The target is a SnoaL-like domain-containing protein from Pseudoalteromonas luteoviolacea, and the binder is an antibody Fv, a heavy and a light variable domain. The site poses a mixed chemical problem. A greasy patch sits among positively charged lysines and arginines, while acidic and polar residues line another part of the surface. A binder has to cover the patch without stranding charge in it, and still satisfy the polar groups around it.

Every structure and every binding outcome below is computed from models of the two proteins together, not measured.

H: and L: mark the antibody's heavy and light chains, numbered sequentially along each chain. Residues without a prefix belong to the target.

Target sequence: MKYLMLPLLFLAGCSSTSSVDENTKRLCENTLYQYTQIRDKGTTSQYLSLFTKDASFTVKRFGIELNGSKELADRFESARTKNKSVHLLTSGDVYVSAEGQLKAASNFILFMKEKNADVETKVLSGRYIDNLVISNNKCLFQTRDVIVDRIDTL

Starting antibody: VH: QVQLVQSGAEVKKPGASVKVSCKASGYSFDTSPVHWVRQAPGQGLEWMGTIQVFFGSSNYAQKFQGRVSMTRDTSTSTVYMELSSLRYEDTAVYYCARADYTVYYVRGKEYSKQKEYWGQGTLVTVSS VL: QSVLTQPASVSGSPGQSITISCTGTSSDVGRYFRVSWYQQHPGKAPKLMIYEVSNRPSGVSSRFSGSKSGNTASLTISGLQAEDEADYYCFSRINSSYWVFGGGTKLTVL

Modelled complex:
């Protein structure tokens, strides 16, 4: 009686896309939604609480680059003084990059109008590209890059 | 194709003001930021300020705070730079420059490019 | 004076490579230091050659390249040609509100 030994085939491990654990995903999705509400109706303190202290915020199409809490606060307050806005988050995906960075990619529509009533409403459509960190059981923006794809008027 | 056309040369006396216009062709609406840059004879480039055209807000170099105003008229696709209390050393060529970022997709990957447009320059001479 | 320091002049012979430096003189520049480079021929408006340290706009020769190490940005021109003779300026944001030009470098092609 002879035993036939089959060669054991070892499959090379394929890199799988990293998945986000469910709690981290939930925390970060909450932060994405809170941004829209807080940006439109929140306080400066609430707004800054969404960001790390050294966070950056850019809108390349408009030439905007903000770094750190003071610049973020100053822009937020100026925009709130001048404009009424409604930010709508239309989709979002929280994921981990190949380099292990926690990220989000989301789509937005923004209705904004200067507070004096004789101006047309602007409608901006675009994307947020974010680097995120978890701190004290909260998901915070480390960077937010805004890509403005369309500008329309009503 | 975007082209920036500036107003013509001006001769001003000390203490006067000058307002230089910069009109973009091709669009009735312009959201890209515009820099104002000057160059005195035989000198280098000097940044004066930037207007955020979409928002109408401006940032000015410290040297010009209180003497410069940058505005826009979106209905005519025109930006303006006004310099007041003119001095002899304000004699320069004044340029507007517009920085456009465009985003492209190639096979689902995002890329961006900057295009930059300069006006032809406006000579402002301050003399008595 | 300018926050960004450039040599007043550089020179090179046709076919050589030359490098023009642009050094930030304060720590504030480092965070925002994504330099653009402009070429200016006499009587002409400046032309953008490099943006955000190393990107070339459409239509700019691959002989022009940009890099950065710490607070020093560099413009390198390889295969130097007579038409490269011009003034070169670096330009950078120094905070959220302000930009600055370097003092400029005259390139002479000998």
């Amino acid at each position: 009686m002879k035993y036939l030994m089959l060669p054991l085939l070892f499959l090379a491990g394929c890199s799988s896309t990293s998945s986000v654990d469910e709690n981290t995903k939930r925390l970060c999705e909450n932060t994405l939604y809170q941004y829209t509400q807080i940006r439109d109706k929140g306080t400066t303190s609430q707004y800054l609480s969404l960001f790390t202290k050294d966070a950056s915020f850019t809108v390349k199409r408009f030439g905007i680059e903000l770094n750190g809490s003071k610049e973020l606060a100053d822009r937020f307050e100026s925009a709130r003084t001048k404009n009424k806005s409604v930010h709508l988050l239309t989709s979002g995906d929280v994921y981990v990059s190949a380099e292990g960075q926690l990220k989000a990619a989301s789509n937005f529509i923004l209705f904004m109008k200067e507070k004096n009533a004789d101006v047309e409403t602007k409608v901006l459509s675009g994307r947020y590209i974010d680097n995120l960190v978890i701190s004290n059981n909260k998901c915070l923006f480390q960077t937010r890059d805004v890509i403005v794809d369309r500008i329309d008027t009503l | 194709q975007v082209q920036l056309v500036q107003s013509g040369a001006e001769v001003k006396k000390p203490g006067a003001s000058v307002k230089v216009s910069c009109k973009a062709s091709g669009y009735s609406f312009d959201t890209s930021p515009v820099h104002w840059v000057r160059q005195a004879p035989g000198q280098g480039l000097e940044w004066m300020g930037t207007i955020q055209v979409f928002f109408g807000s401006s940032n000015y170099a410290q040297k010009f705070q209180g003497r410069v105003s940058m505005t826009r008229d979106t209905s005519t696709s025109t930006v303006y730079m006004e310099l007041s209390s003119l001095r002899y050393e304000d004699t320069a060529v004044y340029y507007c420059a517009r920085a456009d970022y465009t985003v492209y997709y190639v096979r689902g990957k995002e890329y961006s490019k900057q295009k930059e447009y300069w006006g032809q320059g406006t000579l402002v001479t301050v003399s008595s | 004076q300018s926050v960004l320091t450039q040599p007043a002049s550089v020179s090179g012979s046709p076919g050589q490579s030359i490098t023009i430096s642009c050094t930030g003189t304060s720590s504030d520049v480092g965070r925002y230091f994504r330099v653009s480079w402009y070429q200016q021929h006499p009587g002409k408006a400046p032309k953008l050659m490099i943006y955000e340290v190393s990107n070339r706009p459409s239509g700019v020769s691959s002989r022009f390249s940009g890099s950065k190490s710490g607070n020093t940005a560099s413009l390198t021109i390889s295969g130097l040609q007579a038409e490269d003779e011009a003034d070169y300026y670096c330009f950078s944001r120094i905070n959220s509100s302000y930009w600055v030009f370097g003092g400029g470098t005259k390139l002479t092609v000998l």

In the starting model, heavy-chain loops cover the greasy patch around Phe62, Met112 and Ile151, while the light chain faces Glu65, Asn67 and Glu71.

## H:Gln114 to Ile

What happens when a polar residue late in CDR-H3 becomes greasy? In the starting design, the best design so far, H:Gln114 makes no steady contact with the target.

Prediction: the mutation is neutral, and the starting design is kept. H:Ile114 makes no steady contact either. Elsewhere, L:Arg93 gains a salt bridge with Glu65, with no visible benefit to the ranking. A position this detached probably has little direct say in binding.

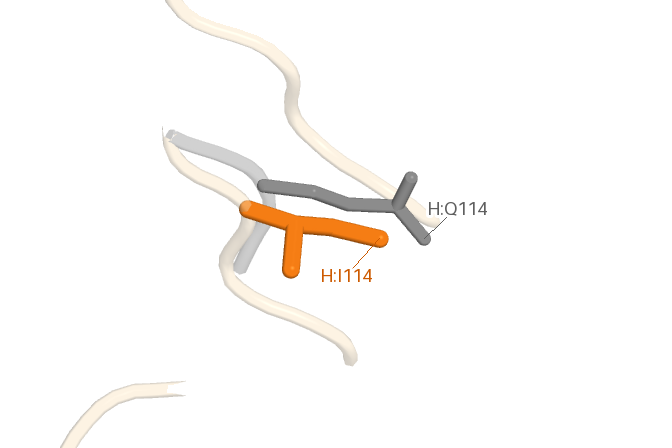
Close-up of H:Gln114 to Ile, with the old side chain gray and the new one orange; no target residue, which would be blue, is close enough to be drawn. These views use one predicted model apiece and draw its polar contacts as dashes; only those that persist from model to model count as bonds in the text.

## H:Phe55 to Met

Can a flexible greasy side chain replace an aromatic ring? H:Phe55, in CDR-H2, packs against Phe62, Ile64 and Met112.

Prediction: binding is reduced, so H:Phe55 stays. H:Met55 makes only light contact with Ile64, Arg75 and Asn83. Methionine is hydrophobic too, so the likely loss is the broad contact that the aromatic ring provided.

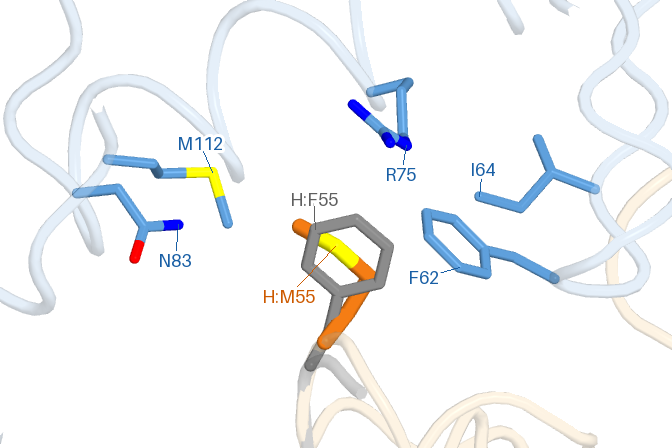
Close-up of H:Phe55 to Met, with Phe62, Ile64, Arg75, Asn83 and Met112 of the target.

## H:Pro33 to Thr

Does CDR-H1 need its proline? H:Pro33 packs against Phe62, and threonine would put a small, partly polar side chain there.

Prediction: this design ranks better and becomes the best design so far. H:Thr33 itself only grazes Phe62, but the surroundings shift. H:Arg72 forms a salt bridge with Glu114, and H:Val103 and H:Glu110 now pack on Lys60. In exchange, H:Thr31 leaves Ile151, H:Tyr101 leaves Lys60, and L:Glu52 loses its salt bridge with Lys60. The new contacts may outweigh the lost ones, but the threonine's own contact does not explain the gain.

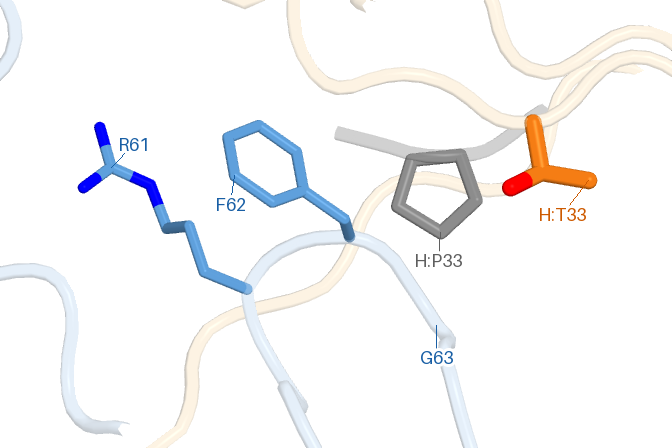
Close-up of H:Pro33 to Thr, with Arg61, Phe62 and Gly63 of the target.

## H:Val106 to Leu

Does a slightly larger greasy residue matter where nothing touches the target? H:Val106, in CDR-H3, has no steady contact.

Prediction: the mutation is deleterious, and H:Val106 is kept. H:Leu106 makes no steady contact, but L:Ser96 loses its backbone hydrogen bond to Glu71. The extra bulk may disturb the antibody's own packing, though the contacts cannot establish that.

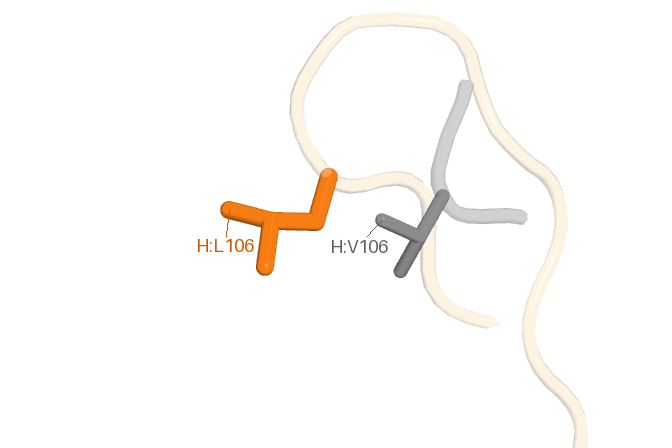
Close-up of H:Val106 to Leu; no target residue is close enough to be drawn.

## H:Phe54 to Asp with H:Phe55 to Asp

With lysines and arginines nearby, could two acids replace two neighboring aromatics in CDR-H2? H:Phe54 packs against Phe62, Met112, Lys122, Leu124 and Ile151, and H:Phe55 against Phe62, Ile64 and Met112.

Prediction: affinity is far lower, and both phenylalanines stay. The model settles on no reliable placement for this design, so there are no new contacts to interpret. A likely reason is that two negative charges are poor substitutes for greasy rings on a largely hydrophobic patch. The pair does not show how much each mutation costs.

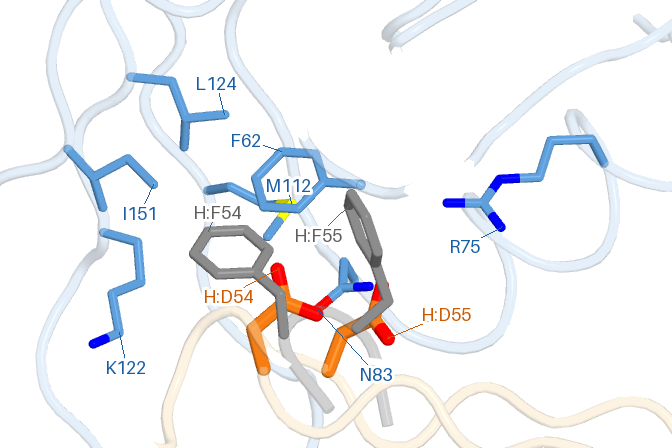
Close-up of H:Phe54 to Asp and H:Phe55 to Asp, laid onto the earlier design's pose, with Phe62, Arg75, Asn83, Met112, Lys122, Leu124 and Ile151 of the target.

## H:Gln52 to Glu with H:Phe54 to Ile

What if CDR-H2 gains one acid and trades one ring for a smaller greasy side chain? H:Gln52 hydrogen-bonds to Arg75, while H:Phe54 spreads over Phe62, Met112, Lys122, Leu124 and Ile151.

Prediction: the pair is beneficial, and this is now the best design so far. H:Glu52 forms a salt bridge with Arg75. H:Ile54 keeps only the packing on Phe62, and H:Tyr101 now packs on Arg61. Opposite charges at position 52 offer a plausible reason for the gain, but the two mutations arrived together and cannot be credited separately.

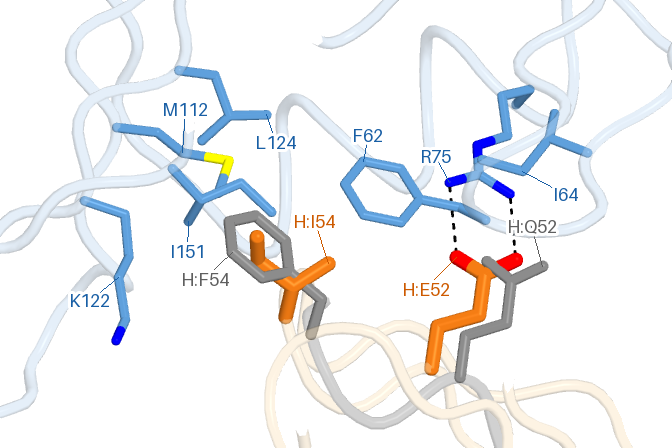
Close-up of H:Gln52 to Glu and H:Phe54 to Ile, with Phe62, Ile64, Arg75, Met112, Lys122, Leu124 and Ile151 of the target.

## H:Ile54 to Phe with L:Ser96 to Ala

Does restoring the ring help now that H:Glu52 is in place, and does L:Ser96 need its hydroxyl? H:Ile54 packs on Phe62. L:Ser96, in CDR-L3, packs on Leu66 and Glu71 and hydrogen-bonds to Glu71 through its backbone.

Prediction: binding is essentially unchanged, so the best design so far keeps H:Ile54 and L:Ser96. H:Phe54 regains Met112, Lys122, Leu124 and Ile151, while H:Tyr101 loses Arg61. L:Ala96 keeps all the serine's contacts, as expected when the hydrogen bond comes from the backbone. Small opposing effects could still be hidden in the pair.

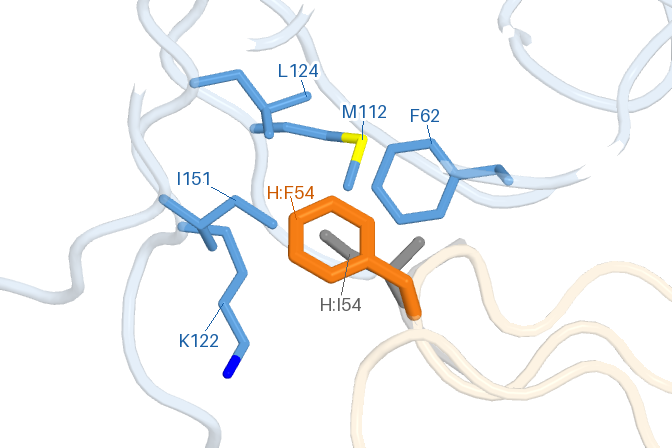
Close-up of H:Ile54 to Phe, with Phe62, Met112, Lys122, Leu124 and Ile151 of the target.

## H:Tyr101 to Phe

Is it the ring or the hydroxyl that counts here? H:Tyr101, in CDR-H3, packs on Arg61, Phe62 and Gly63. Phenylalanine removes only the hydroxyl.

Prediction: the mutation is neutral, and the tyrosine is retained. H:Phe101 still packs on Phe62 and Gly63, though not on Arg61. The hydroxyl therefore seems to add little.

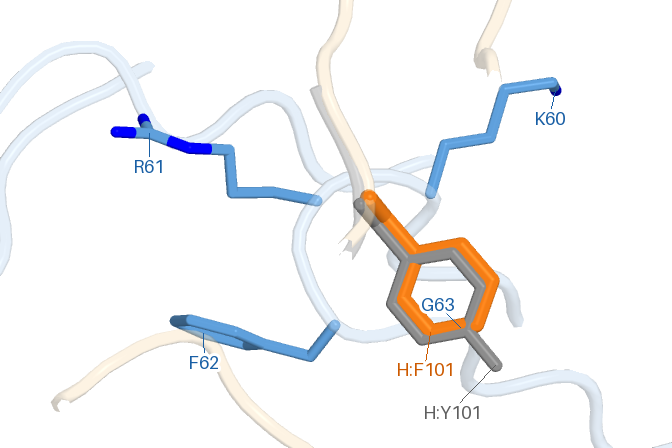
Close-up of H:Tyr101 to Phe, with Lys60, Arg61, Phe62 and Gly63 of the target.

## L:Tyr32 to Phe

Now the same swap on the light chain. L:Tyr32, in CDR-L1, packs on Glu65, Asn67 and Glu71 and hydrogen-bonds to Asn67 and Glu71. How much rides on its hydroxyl?

Prediction: this design ranks far worse, and L:Tyr32 stays. L:Phe32 still packs on Asn67 and Glu71, but both hydrogen bonds are gone. So are H:Tyr101's packing on Arg61 and L:Arg93's hydrogen bond to the Gly63 backbone. Phenylalanine has no hydroxyl to satisfy these polar neighbors, which probably accounts for much of the drop.

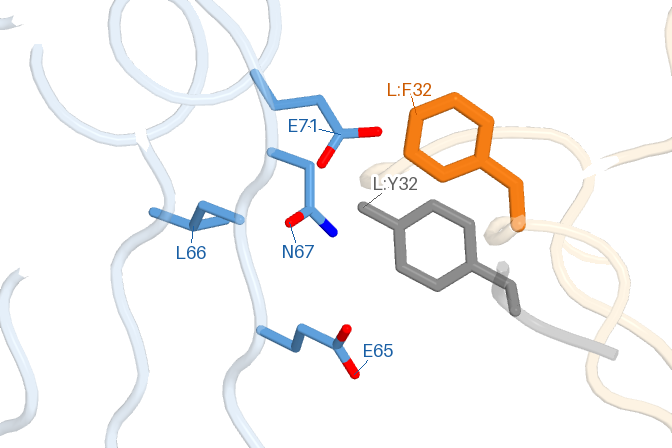
Close-up of L:Tyr32 to Phe, with Glu65, Leu66, Asn67 and Glu71 of the target.

## L:Arg93 to Gly

Can CDR-L3 do without its arginine? The side chain of L:Arg93 hydrogen-bonds to the backbone of Gly63, and glycine has no side chain to offer.

Prediction: the mutation greatly impairs binding, and the arginine is kept. L:Gly93 makes no steady contact. L:Tyr32 loses its hydrogen bond to Asn67, and L:Ser96 its backbone hydrogen bond to Glu71. H:Thr31 gains packing on Ile151, which evidently does not compensate. The likely cause is the loss of a polar anchor, along with the contacts around it.

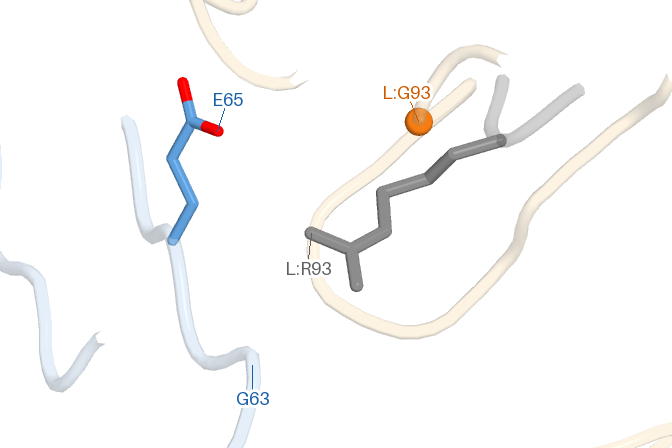
Close-up of L:Arg93 to Gly, with Gly63 and Glu65 of the target.

## H:Ile54 to Arg

Could position 54 carry a long, positively charged side chain instead? H:Ile54 packs on Phe62.

Prediction: affinity is far lower, and H:Ile54 remains. No reliable placement emerges, so the new contacts cannot be read. Putting a positive charge on a greasy patch, with Lys122 close by, is a probable reason.

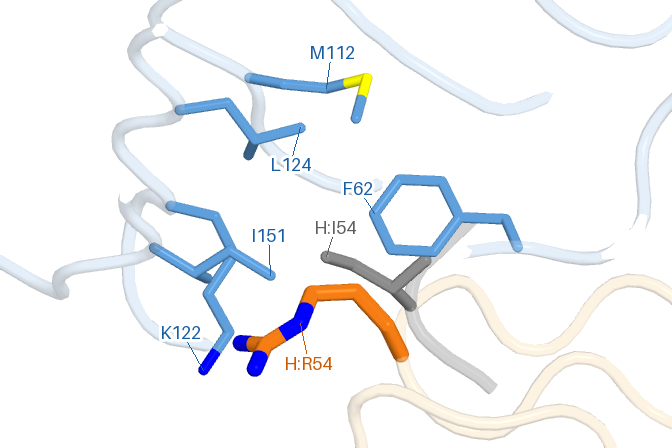
Close-up of H:Ile54 to Arg, with Phe62, Met112, Lys122, Leu124 and Ile151 of the target.

## H:Ser28 to Gly

Can a residue away from the interface still matter? H:Ser28, in CDR-H1, has no steady contact, and glycine removes its side chain altogether.

Prediction: binding is improved, giving a new best design so far. H:Gly28 touches nothing on the target either, and H:Tyr101 even loses its packing on Arg61. The contacts do not explain this gain.

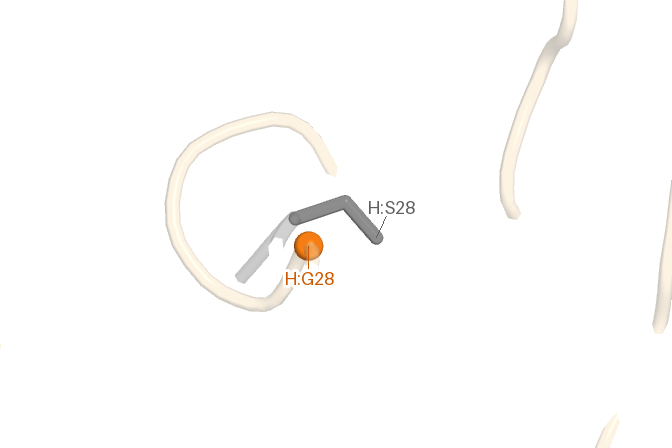
Close-up of H:Ser28 to Gly; no target residue is close enough to be drawn.

## H:Tyr101 to Ala with L:Arg34 to Thr

What if a ring and a charge are both removed? H:Tyr101 packs on Phe62 and Gly63 and hydrogen-bonds to Arg61 through its backbone. L:Arg34, in CDR-L1, forms a salt bridge with Glu65.

Prediction: the pair is strongly deleterious, and both original residues stay. H:Ala101 packs only on Arg61, L:Thr34 makes no steady contact, and H:Thr31 loses Phe62. Losing the aromatic surface and the salt bridge could each contribute, but the shares cannot be separated.

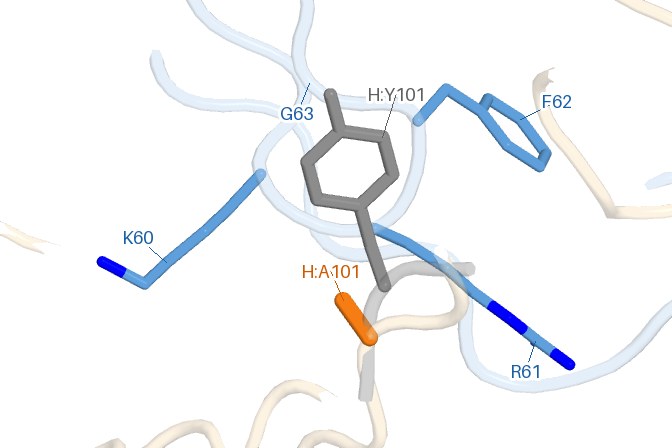
Close-up of H:Tyr101 to Ala, with Lys60, Arg61, Phe62 and Gly63 of the target.

## H:Phe55 to Lys

Does position 55 accept a positive charge? H:Phe55 packs on Phe62 and Met112, and its backbone hydrogen-bonds to Asn83.

Prediction: this design ranks far worse, and the phenylalanine stays. Again the model finds no reliable placement. Lysine replaces a greasy ring with a charged chain, a likely mismatch for Phe62 and Met112.

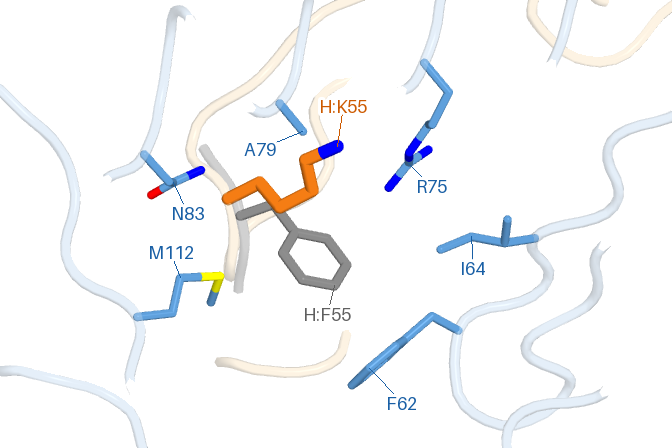
Close-up of H:Phe55 to Lys, laid onto the earlier design's pose, with Phe62, Ile64, Arg75, Ala79, Asn83 and Met112 of the target.

## L:Tyr32 to Leu

If both ring and hydroxyl go, can a greasy side chain hold this spot? L:Tyr32 packs on Glu65 and Glu71 and hydrogen-bonds to Asn67 and Glu71.

Prediction: affinity is lower, and L:Tyr32 is kept. L:Leu32 makes no steady contact. L:Arg34 now packs on Glu65, and L:Arg93 shifts its hydrogen bond from the Gly63 backbone to that of Glu65. As with phenylalanine, the lost hydrogen bonds are a likely cause. Why leucine fares less badly than phenylalanine is not clear from the contacts.

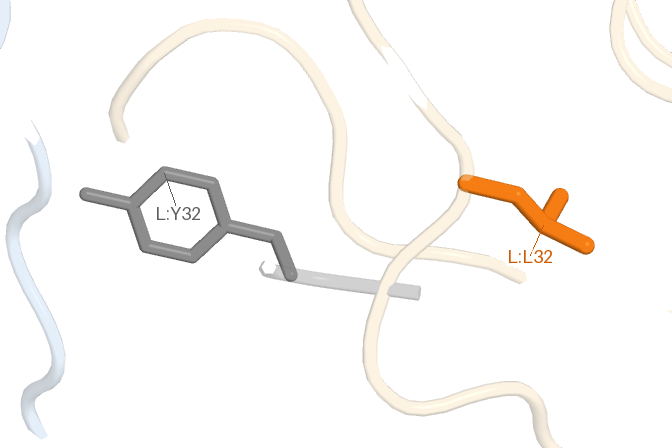
Close-up of L:Tyr32 to Leu, with the old binder laid onto the new pose; no target residue is close enough to be drawn.

## The best design overall

The best design overall is the one that carries H:Ser28 to Gly, H:Pro33 to Thr, H:Gln52 to Glu and H:Phe54 to Ile. It ranks far better than the start, with a confidently modelled interface.

Final antibody: VH: QVQLVQSGAEVKKPGASVKVSCKASGYGFDTSTVHWVRQAPGQGLEWMGTIEVIFGSSNYAQKFQGRVSMTRDTSTSTVYMELSSLRYEDTAVYYCARADYTVYYVRGKEYSKQKEYWGQGTLVTVSS VL: QSVLTQPASVSGSPGQSITISCTGTSSDVGRYFRVSWYQQHPGKAPKLMIYEVSNRPSGVSSRFSGSKSGNTASLTISGLQAEDEADYYCFSRINSSYWVFGGGTKLTVL

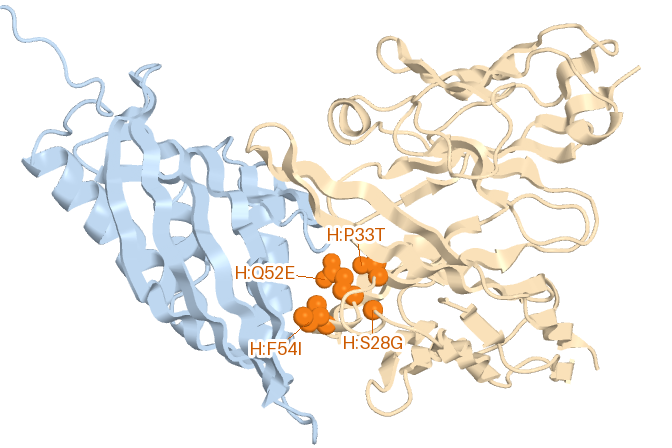
The whole final complex, with the target pale blue, the binder pale orange, and the side chains that differ from the start shown as orange spheres.

## What this target wants from a binder

The predictions favor a greasy CDR-H2 tip over Phe62. Position H:55 wants phenylalanine: methionine and lysine both rank worse, as does aspartate when paired with a second aspartate. H:54 appears to accept isoleucine or phenylalanine, but arginine is strongly disfavored there, and so is the double aspartate. At H:52, glutamate suits Arg75, though its benefit was never isolated. At H:101, an aromatic ring is enough without the hydroxyl; alanine was tried only in a losing pair.

On the light chain, L:32 wants tyrosine, whose hydrogen bonds neither phenylalanine nor leucine replaces. L:93 favors arginine over glycine, and L:34 probably benefits from arginine facing Glu65.

Avoid placing charge on the greasy patch or stripping polar groups from the light chain's side. Residues off the interface deserve attention too: glycine at H:28 is predicted to help and leucine at H:106 to hurt, and the contacts do not fully explain either.